# Shaping a minibinder against a DUF4219 domain-containing protein

## The starting design and how it sits

The starting design is a helical minibinder of 67 residues. Its target is a DUF4219 domain-containing protein from Pentapetalae, possibly represented here by a single domain.

Target sequence: MSEDKTLTKIPHFDGHYDHWSELMENLLRDKGLWSLVEEGVTEPAAGVELTTVQKKSLDDLKTKDHQVKHYLFQAIDRVVFEQILDRKTSKIIWESLKKKFGGNERVKRSLLQTLRRDFEVLVMKNEETIDDYFKRMMIVSNKMRSNGEEMSDSKIVEKILRTLTE

Starting binder sequence: MSAREALFRIFATVPAERAREARRSGDDEKYRELRRLEGLFEYFARHPSPDSAIRRAMLDTRRVFFQ

The predicted pose of the binder on its target:
Amino acid sequence: MSEDKTLTKIPHFDGHYDHWSELMENLLRDKGLWSLVEEGVTEPAAGVELTTVQKKSLDDLKTKDHQVKHYLFQAIDRVVFEQILDRKTSKIIWESLKKKFGGNERVKRSLLQTLRRDFEVLVMKNEETIDDYFKRMMIVSNKMRSNGEEMSDSKIVEKILRTLTE
Amino acid sequence: MSAREALFRIFATVPAERAREARRSGDDEKYRELRRLEGLFEYFARHPSPDSAIRRAMLDTRRVFFQ
């Protein structure tokens, strides 16, 4: 007989926040827990006394919030976990992940590292025309700009000047 | 706008910025050379030009920038 935990697949955070967040939201909605991320858990102000009903309701929310935190911590590796400075509630953890990794920032950073290497090694080839070199330079530079690199005109000009043949 | 035209406009703009710096520092020879190069690259942006003329202008610019 299979264990119940084999029926629950926690989406792994692989750096693609938009896809992962949709999968994780769907899981939390299926468990009836998404409100803990969306609305959060508010502690009462210091010195405020809660009724017995209010205290039980708050304790139930905290228990559910702990369960959501458990799912989130299973989804991320240690490197990502250590980047979250405030882990008090699942809402805070979620918002931290959204801020640090939203908008495909991990994918853009990896692509930018590749593009920076391509720019660094780019030189004018023997027998290459100036027009063909310009085309190759603009392809790399425009991709870098599209992915958030600050590519000044001066940097492009100086690269071309340093890499001319003859 | 083509990649060629775009880059020659950039090649004109960067010497123009450096020419203004040279004027402020009183380096008249550098100012004149950068203004000449600016004009050449503006011309290259609008007109087909021999590779030898373009290369010579770019080598002159390299000398002025990195001397």

All structures and binding outcomes here are predictions, with no measured affinities behind them. Residues numbered up to 67 are the binder's, and those above 120 are the target's.

Helices 1 and 3 of the binder lie across a largely hydrophobic patch. From helix 1, L7, F8 and F11 gather around the target's F134, with F11 also reaching V157, I160 and L161. R4 and R18 form salt bridges with D131 and E158. From helix 3, I54 and M58 cover I130, while T61, R62, F65 and F66 surround L161, and R55 hydrogen-bonds to T165.

Each variant is made from the current lead, the best design so far, and compared with it.

## Around L161 and F134

Variant 1 combines A3S in helix 1 with R62Q in helix 3, and ranks worse. Neither residue at position 3 holds a steady contact. Like the arginine, Q62 lies against L161 and hydrogen-bonds to its backbone, so the contacts do not explain the decline. Losing a positive charge near the acidic E166 may matter, as may serine's weaker preference for helices.

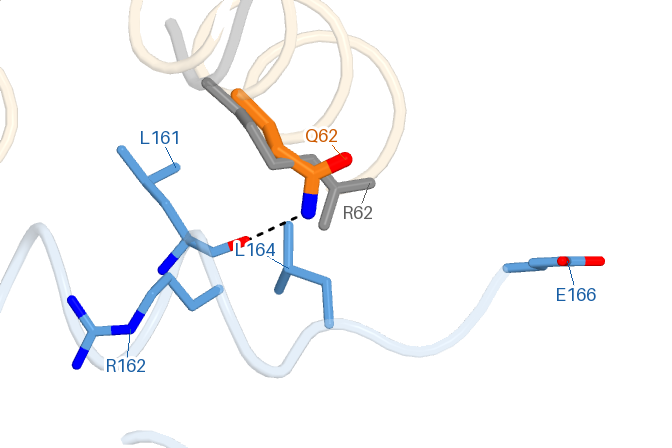
R62Q beside L161, R162, L164 and E166, with the old side chain gray, the new one orange and the target's residues blue. Throughout, dashed lines are the polar contacts of just the one model drawn; the text counts only contacts that most of the models share.

With F8I in helix 1 and R62H, variant 2 is predicted to weaken binding. H62 stays against L161 but loses the backbone hydrogen bond. The β-branched I8 only grazes F134, where phenylalanine rested against it, and F11 loses F134 too. New contacts from A3, R4 and L7 apparently fail to compensate, and either edit could be responsible.

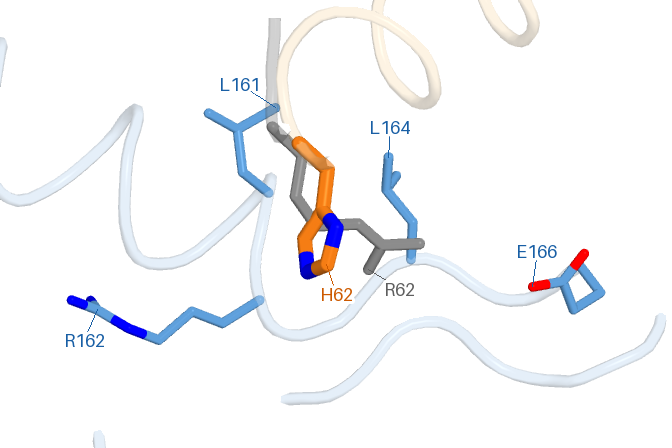
R62H with the target's L161, R162, L164 and E166.

Variant 3 carries L7F in helix 1 and F66H at the end of helix 3, and predicted affinity is about unchanged. F7 keeps F134 and I160 but gives up M138, while H66 lets go of E158, L161 and R162. F8, F11 and M58 all lose F134, and D51 gains T129. The contacts alone do not explain why so many losses cost so little. The starting design remains the current lead.

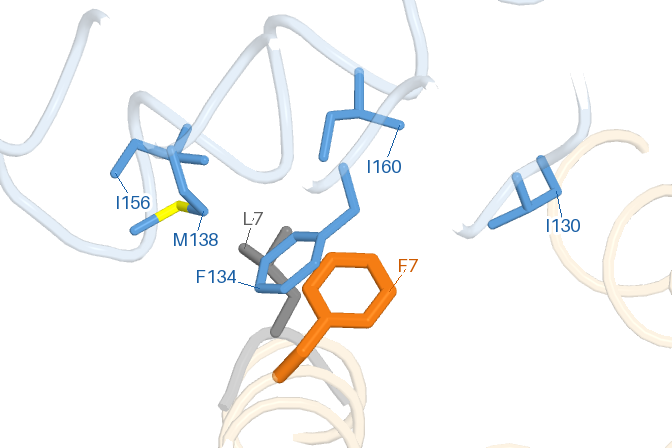
L7F among the target's I130, F134, M138, I156 and I160.

## The two ends of helix 3 and the face of helix 1

Variant 4 pairs D51S, near the start of helix 3, with R62W, and is far less likely to bind, by the model. It cannot be placed reliably on the target, so its contacts are unknown. D51 only brushed T129 and I130, whereas R62 held L161. A rigid, uncharged indole may be a poor substitute for that flexible arginine, although D51S could contribute.

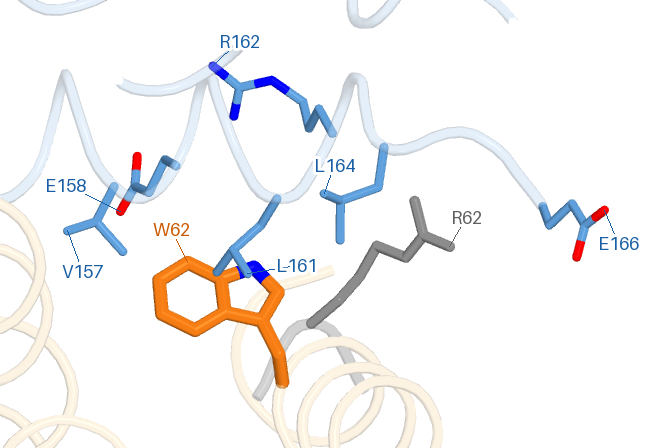
R62W, with the variant laid onto the earlier design's pose, near E158, L161, R162 and E166.

For variant 5, I10Y in helix 1 plus D51K, the predicted effect is strongly negative. I10 touched only D153, whereas Y10 hydrogen-bonds to it and spreads over F134, M138, I156 and V157 as well. R55 gains E166, and K51 loses aspartate's light touch on T129 and I130. More contacts need not mean a better design: the tyrosine may crowd the interface, or the charge reversal at 51 may be costly.

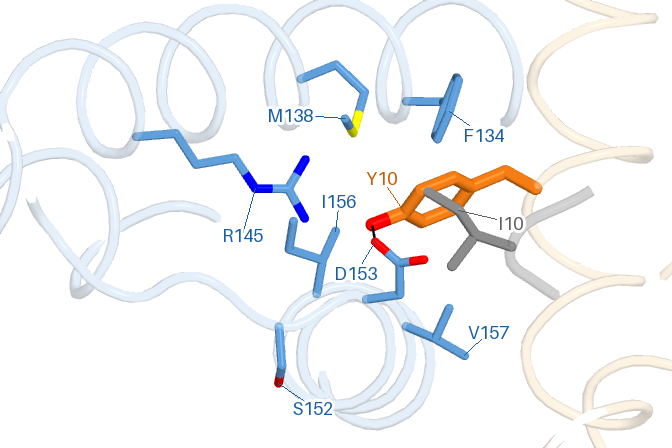
I10Y among the target's F134, M138, D153, I156 and V157.

Variant 6 makes L7V, F11Y and R18F in helix 1 and M58R in helix 3, and ranks far worse. No dependable bound arrangement emerges. The edits bring a hydroxyl and a charge into the hydrophobic patch around F134, shorten a side chain there, and remove the salt bridge to E158. Burying polar groups without partners is a plausible cause, but no edit is tested alone.

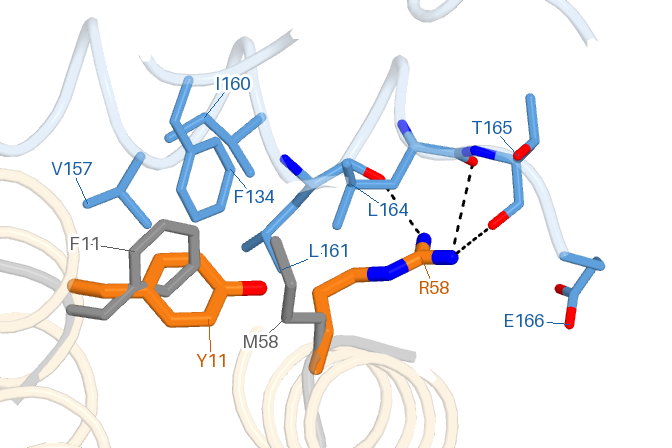
M58R and F11Y near the target's F134, V157, I160, L161 and L164.

D51R and R62D together make variant 7, and predicted affinity decreases sharply. Again the binder's position is uncertain. Both edits reverse a charge on helix 3. Aspartate cannot donate arginine's side-chain hydrogen bond to the L161 backbone and may repel E166, while arginine at 51 places a positive charge near the helix's N-terminus, where acids usually fit better.

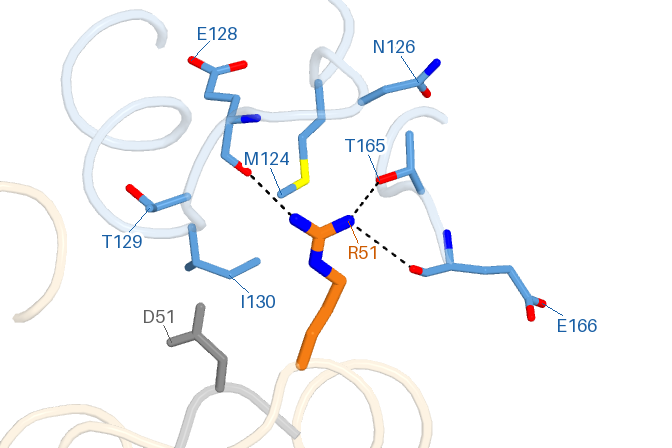
D51R near the target's E128, T129, I130 and E166.

## The rim at T129, M138 and D153

Variant 8 introduces A6Q in helix 1 and D51E, and is predicted to strengthen binding. Where D51 only brushed T129 and I130, E51 settles against both and hydrogen-bonds to the I130 backbone. The extra methylene seems to give the same charge the reach it needs. Q6 makes a faint contact with M138, which alanine lacked, so it may share the credit. Both edits pass into the current lead.

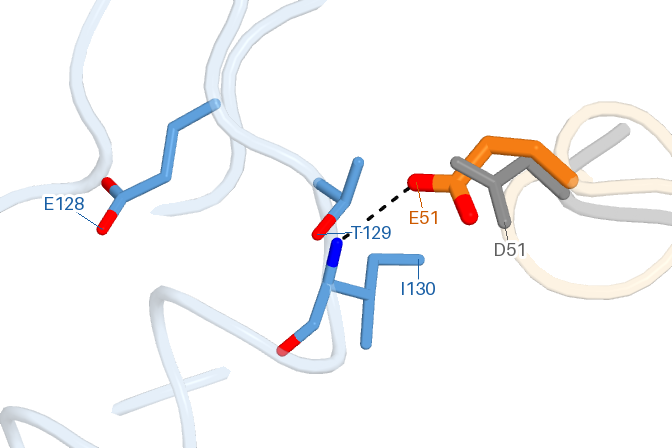
D51E beside the target's E128, T129 and I130.

Variant 9 adds F8L and T13R, both in helix 1, and predicted affinity increases. In the current lead, neither F8 nor T13 has a steady contact. L8 now rests on F134, and R13 forms a salt bridge with D153. Each makes chemical sense, a hydrophobic side chain meeting an aromatic ring and a long cation reaching an acid, but their shares cannot be separated. This variant becomes the current lead.

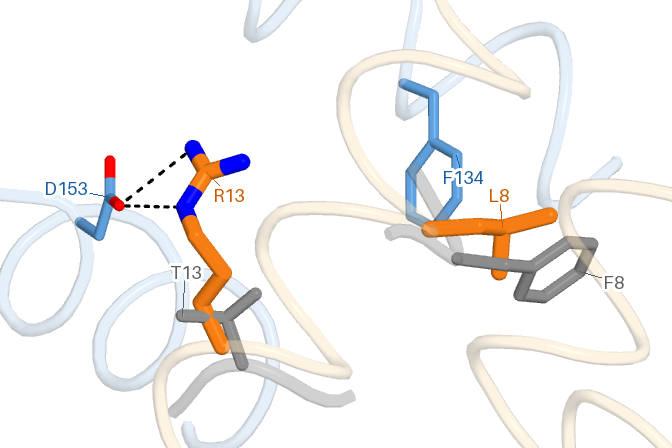
F8L and T13R with the target's F134 and D153.

## The patch from I130 to L164 and its neighbors

In variant 10, E17Q in helix 1 comes with M58L in helix 3, and the predicted effect is neutral. Position 17 skims S154 with or without its charge. L58 covers I130, F134 and L164 just as methionine does, suggesting that either aliphatic side chain suits this spot. Neither edit is kept here.

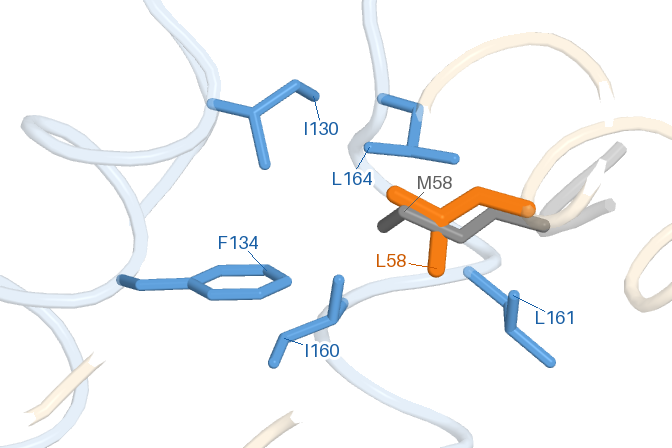
M58L against the target's I130, F134 and L164.

Variant 11 joins D28F in helix 2 to M58L and ranks about level with the current lead, which stays. Position 28 has no steady target contact as either residue, so the added ring has nothing to grip. L58 again reproduces methionine's contacts.

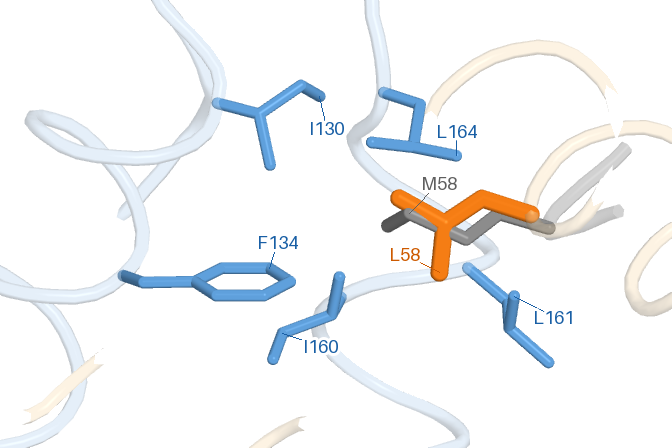
M58L among the target's I130, F134, I160, L161 and L164.

Variant 12 combines L7A, V14W and A16G in helix 1 with M58L, and is more likely to bind, by the model. A7 keeps F134 and M138 but no longer reaches M137 or I160. W14 retains valine's contacts with S154 and V157, drops D153 and adds a hydrogen bond to S154. Position 16 remains out of contact, and L58 matches methionine.

Nearby, Q6 gains a hydrogen bond to N142 and I10 gains M138 and I156, while R18 loses its salt bridge to E158. A smaller residue at 7 may let helix 1 settle differently. M58L looked neutral in earlier pairings, which points toward the helix 1 edits without singling one out. All four enter the current lead.

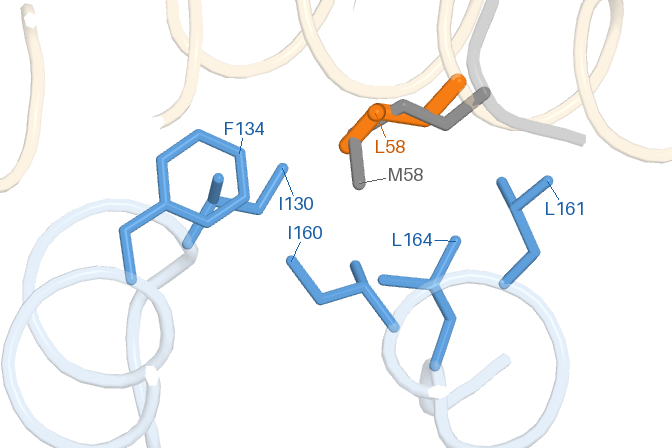
M58L with the target's I130, F134, L161 and L164.

With L58F and F66N in helix 3, variant 13 is predicted to weaken binding greatly. F58 touches the same I130, F134 and L164, while N66 loses E158 and R162. R55 slips off I130 and F65 off V157, although R62 gains a backbone hydrogen bond to L164 and a salt bridge to E166. Because losing the contacts at 66 was tolerated in variant 3, an oversized ring at 58 is the likelier cause, though unproven.

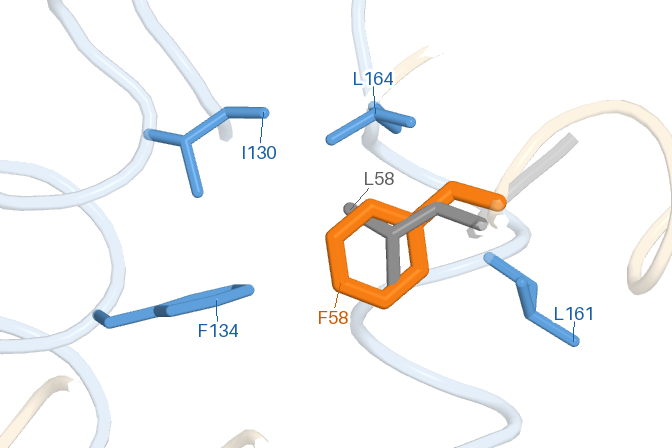
L58F among the target's I130, F134, L161 and L164.

Variant 14 carries R4M and I10L in helix 1 with E51Y and L58E in helix 3, and ranks far worse. The model finds no trustworthy placement. R4M removes the charge that paired with D131, I10L reshapes a side chain lying against M138, D153 and I156, and E51Y replaces the glutamate bonded to I130. L58E puts a carboxylate on the hydrophobic patch, probably a large penalty, but the blame cannot be divided.

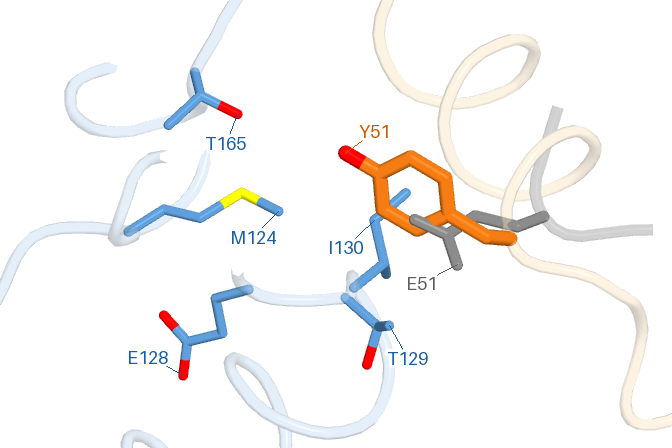
E51Y, with the variant laid onto the earlier design's pose, near E128, T129 and I130.

## Polar contacts around the hydrophobic center

Variant 15 makes W14V, along with Y31E in helix 2, and predicted affinity holds about steady. V14 loses the S154 hydrogen bond but touches D153, S154 and V157, and position 31 stays out of contact. R18 now bonds to S154 and regains E158, perhaps compensating. Among other shifts, L58 gains L161, I10 loses I156, and E17 is no longer close to the like-charged D153. Tryptophan at 14 thus appears dispensable, though it stays in the current lead.

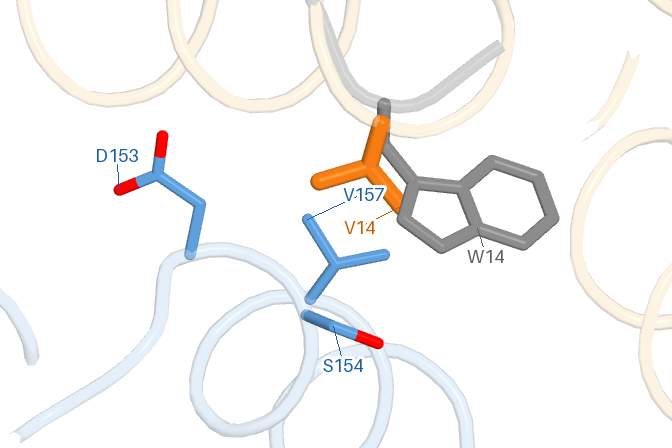
W14V beside the target's D153, S154 and V157.

For variant 16, R55E and R62K in helix 3, the predicted effect is negligible, and neither edit is kept. E55 still lies against I130 but loses the hydrogen bonds to T165. K62 stays on L161 without the backbone bond, and F66 loses E158. These hydrogen bonds therefore seem optional. Of the replacements tried at 62, only lysine keeps the positive charge and only its variant holds level, which suggests that charge matters there.

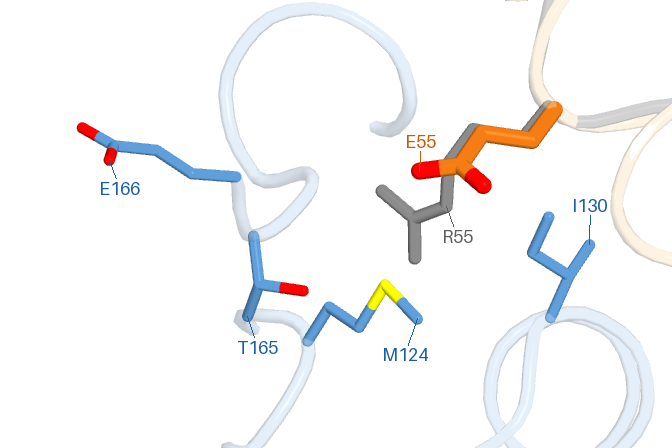
R55E near the target's M124, I130, T165 and E166.

Variant 17 pairs F11W in helix 1 with L58I, and is much less likely to bind, by the model. W11 keeps V157, I160 and L161 but loses F134, while I58 keeps leucine's partners. Elsewhere I10, R62 and F65 lose contacts as L59 and F66 gain some. A larger ring or a β-branched side chain may disturb the fit at the center, and this pairing cannot say which.

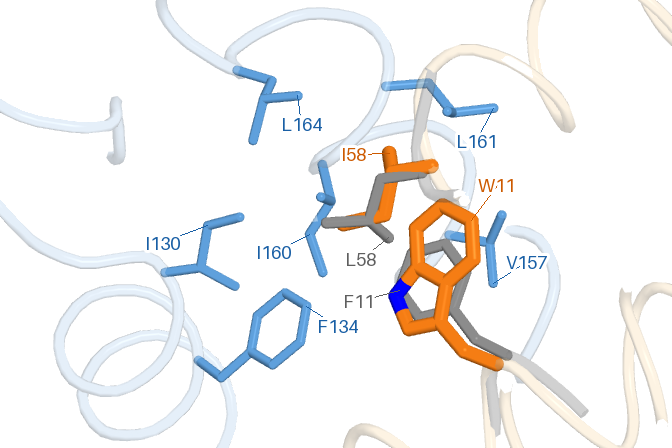
F11W and L58I among the target's I130, F134, V157, I160, L161 and L164.

R13V and R55V make up variant 18, and predicted affinity decreases. V13 cannot form the salt bridge to D153. V55 loses the bonds to T165 and only grazes I130, while F11 loses F134 and F65 loses V157. Since variant 16 gave up the T165 bonds without apparent cost, the missing salt bridge or the weaker cover over I130 is the more plausible cause.

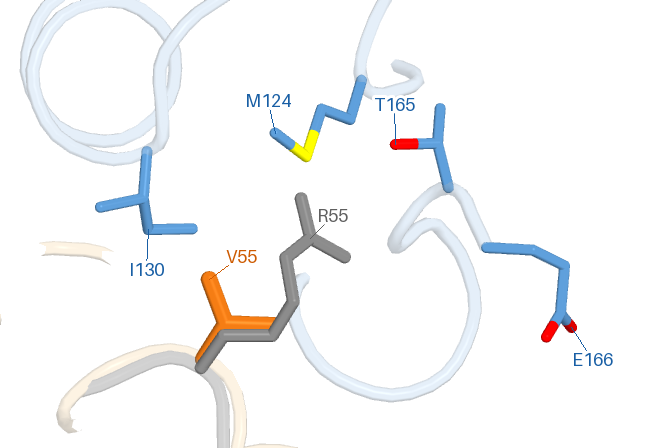
R55V near the target's M124, I130, T165 and E166.

Variant 19, with Q6H and R13Y in helix 1, ranks worse. H6 keeps M138 but loses glutamine's hydrogen bond to N142, and Y13 makes only glancing contact with D153 in place of the salt bridge. I10 and F65 also lose I156 and V157, respectively. Both variants that remove R13 decline, consistent with a useful charge pair, although each includes another edit.

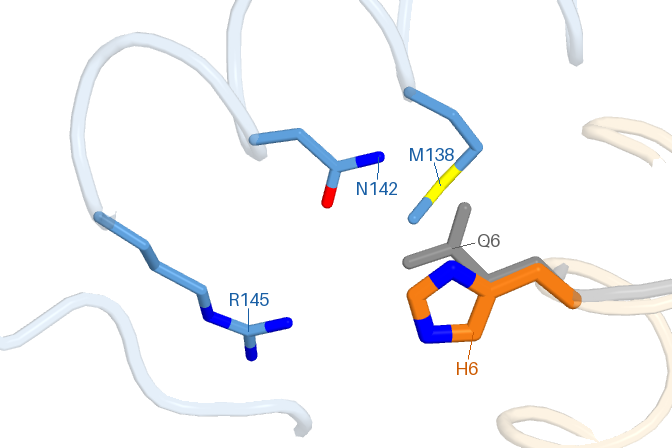
Q6H beside the target's M138, N142 and R145.

## What this target wants

The best design is variant 12, which carries A6Q, L7A, F8L, T13R, V14W, A16G, D51E and M58L. It ranks far better than the start, and its interface is predicted with confidence.

Final binder sequence: MSAREQALRIFARWPGERAREARRSGDDEKYRELRRLEGLFEYFARHPSPESAIRRALLDTRRVFFQ

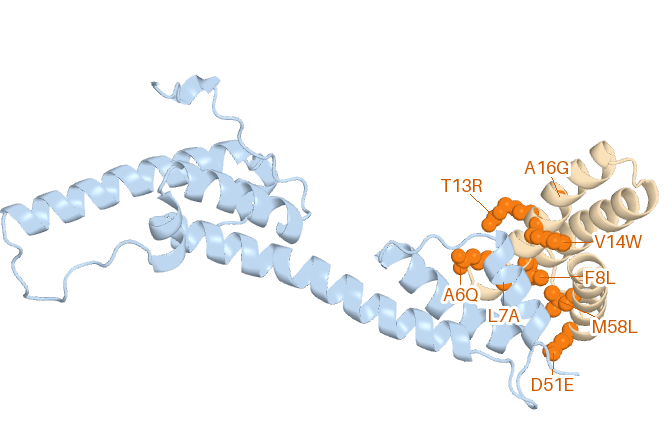
The whole final complex, with the target pale blue, the binder pale orange and side chains that differ from the start as orange spheres.

The predictions favor a closely fitted hydrophobic center. Phenylalanine at 11 spans F134, V157, I160 and L161, and leucine or methionine at 58 covers I130, F134 and L164. Alanine at 7, leucine at 8 and isoleucine at 10 fill in around F134 and M138, while I54, T61 and F65 extend the cover over I130 and L161. Position 14 accepts valine or tryptophan.

At the rim, the predictions favor long polar side chains: glutamate at 51 for the I130 backbone, arginine at 13 for D153, glutamine at 6 for N142, and arginine or lysine at 62 beside L161. R4 pairs with D131 in both the starting and final designs. The T165 hydrogen bonds and the ring at 66 seem less necessary.

The modelled results argue against charged, aromatic or β-branched residues at 58, larger rings at 11, tyrosine at 10, and giving up the charges at 13, 51 or 62. Because every variant combines edits, these preferences are inferences from patterns across variants.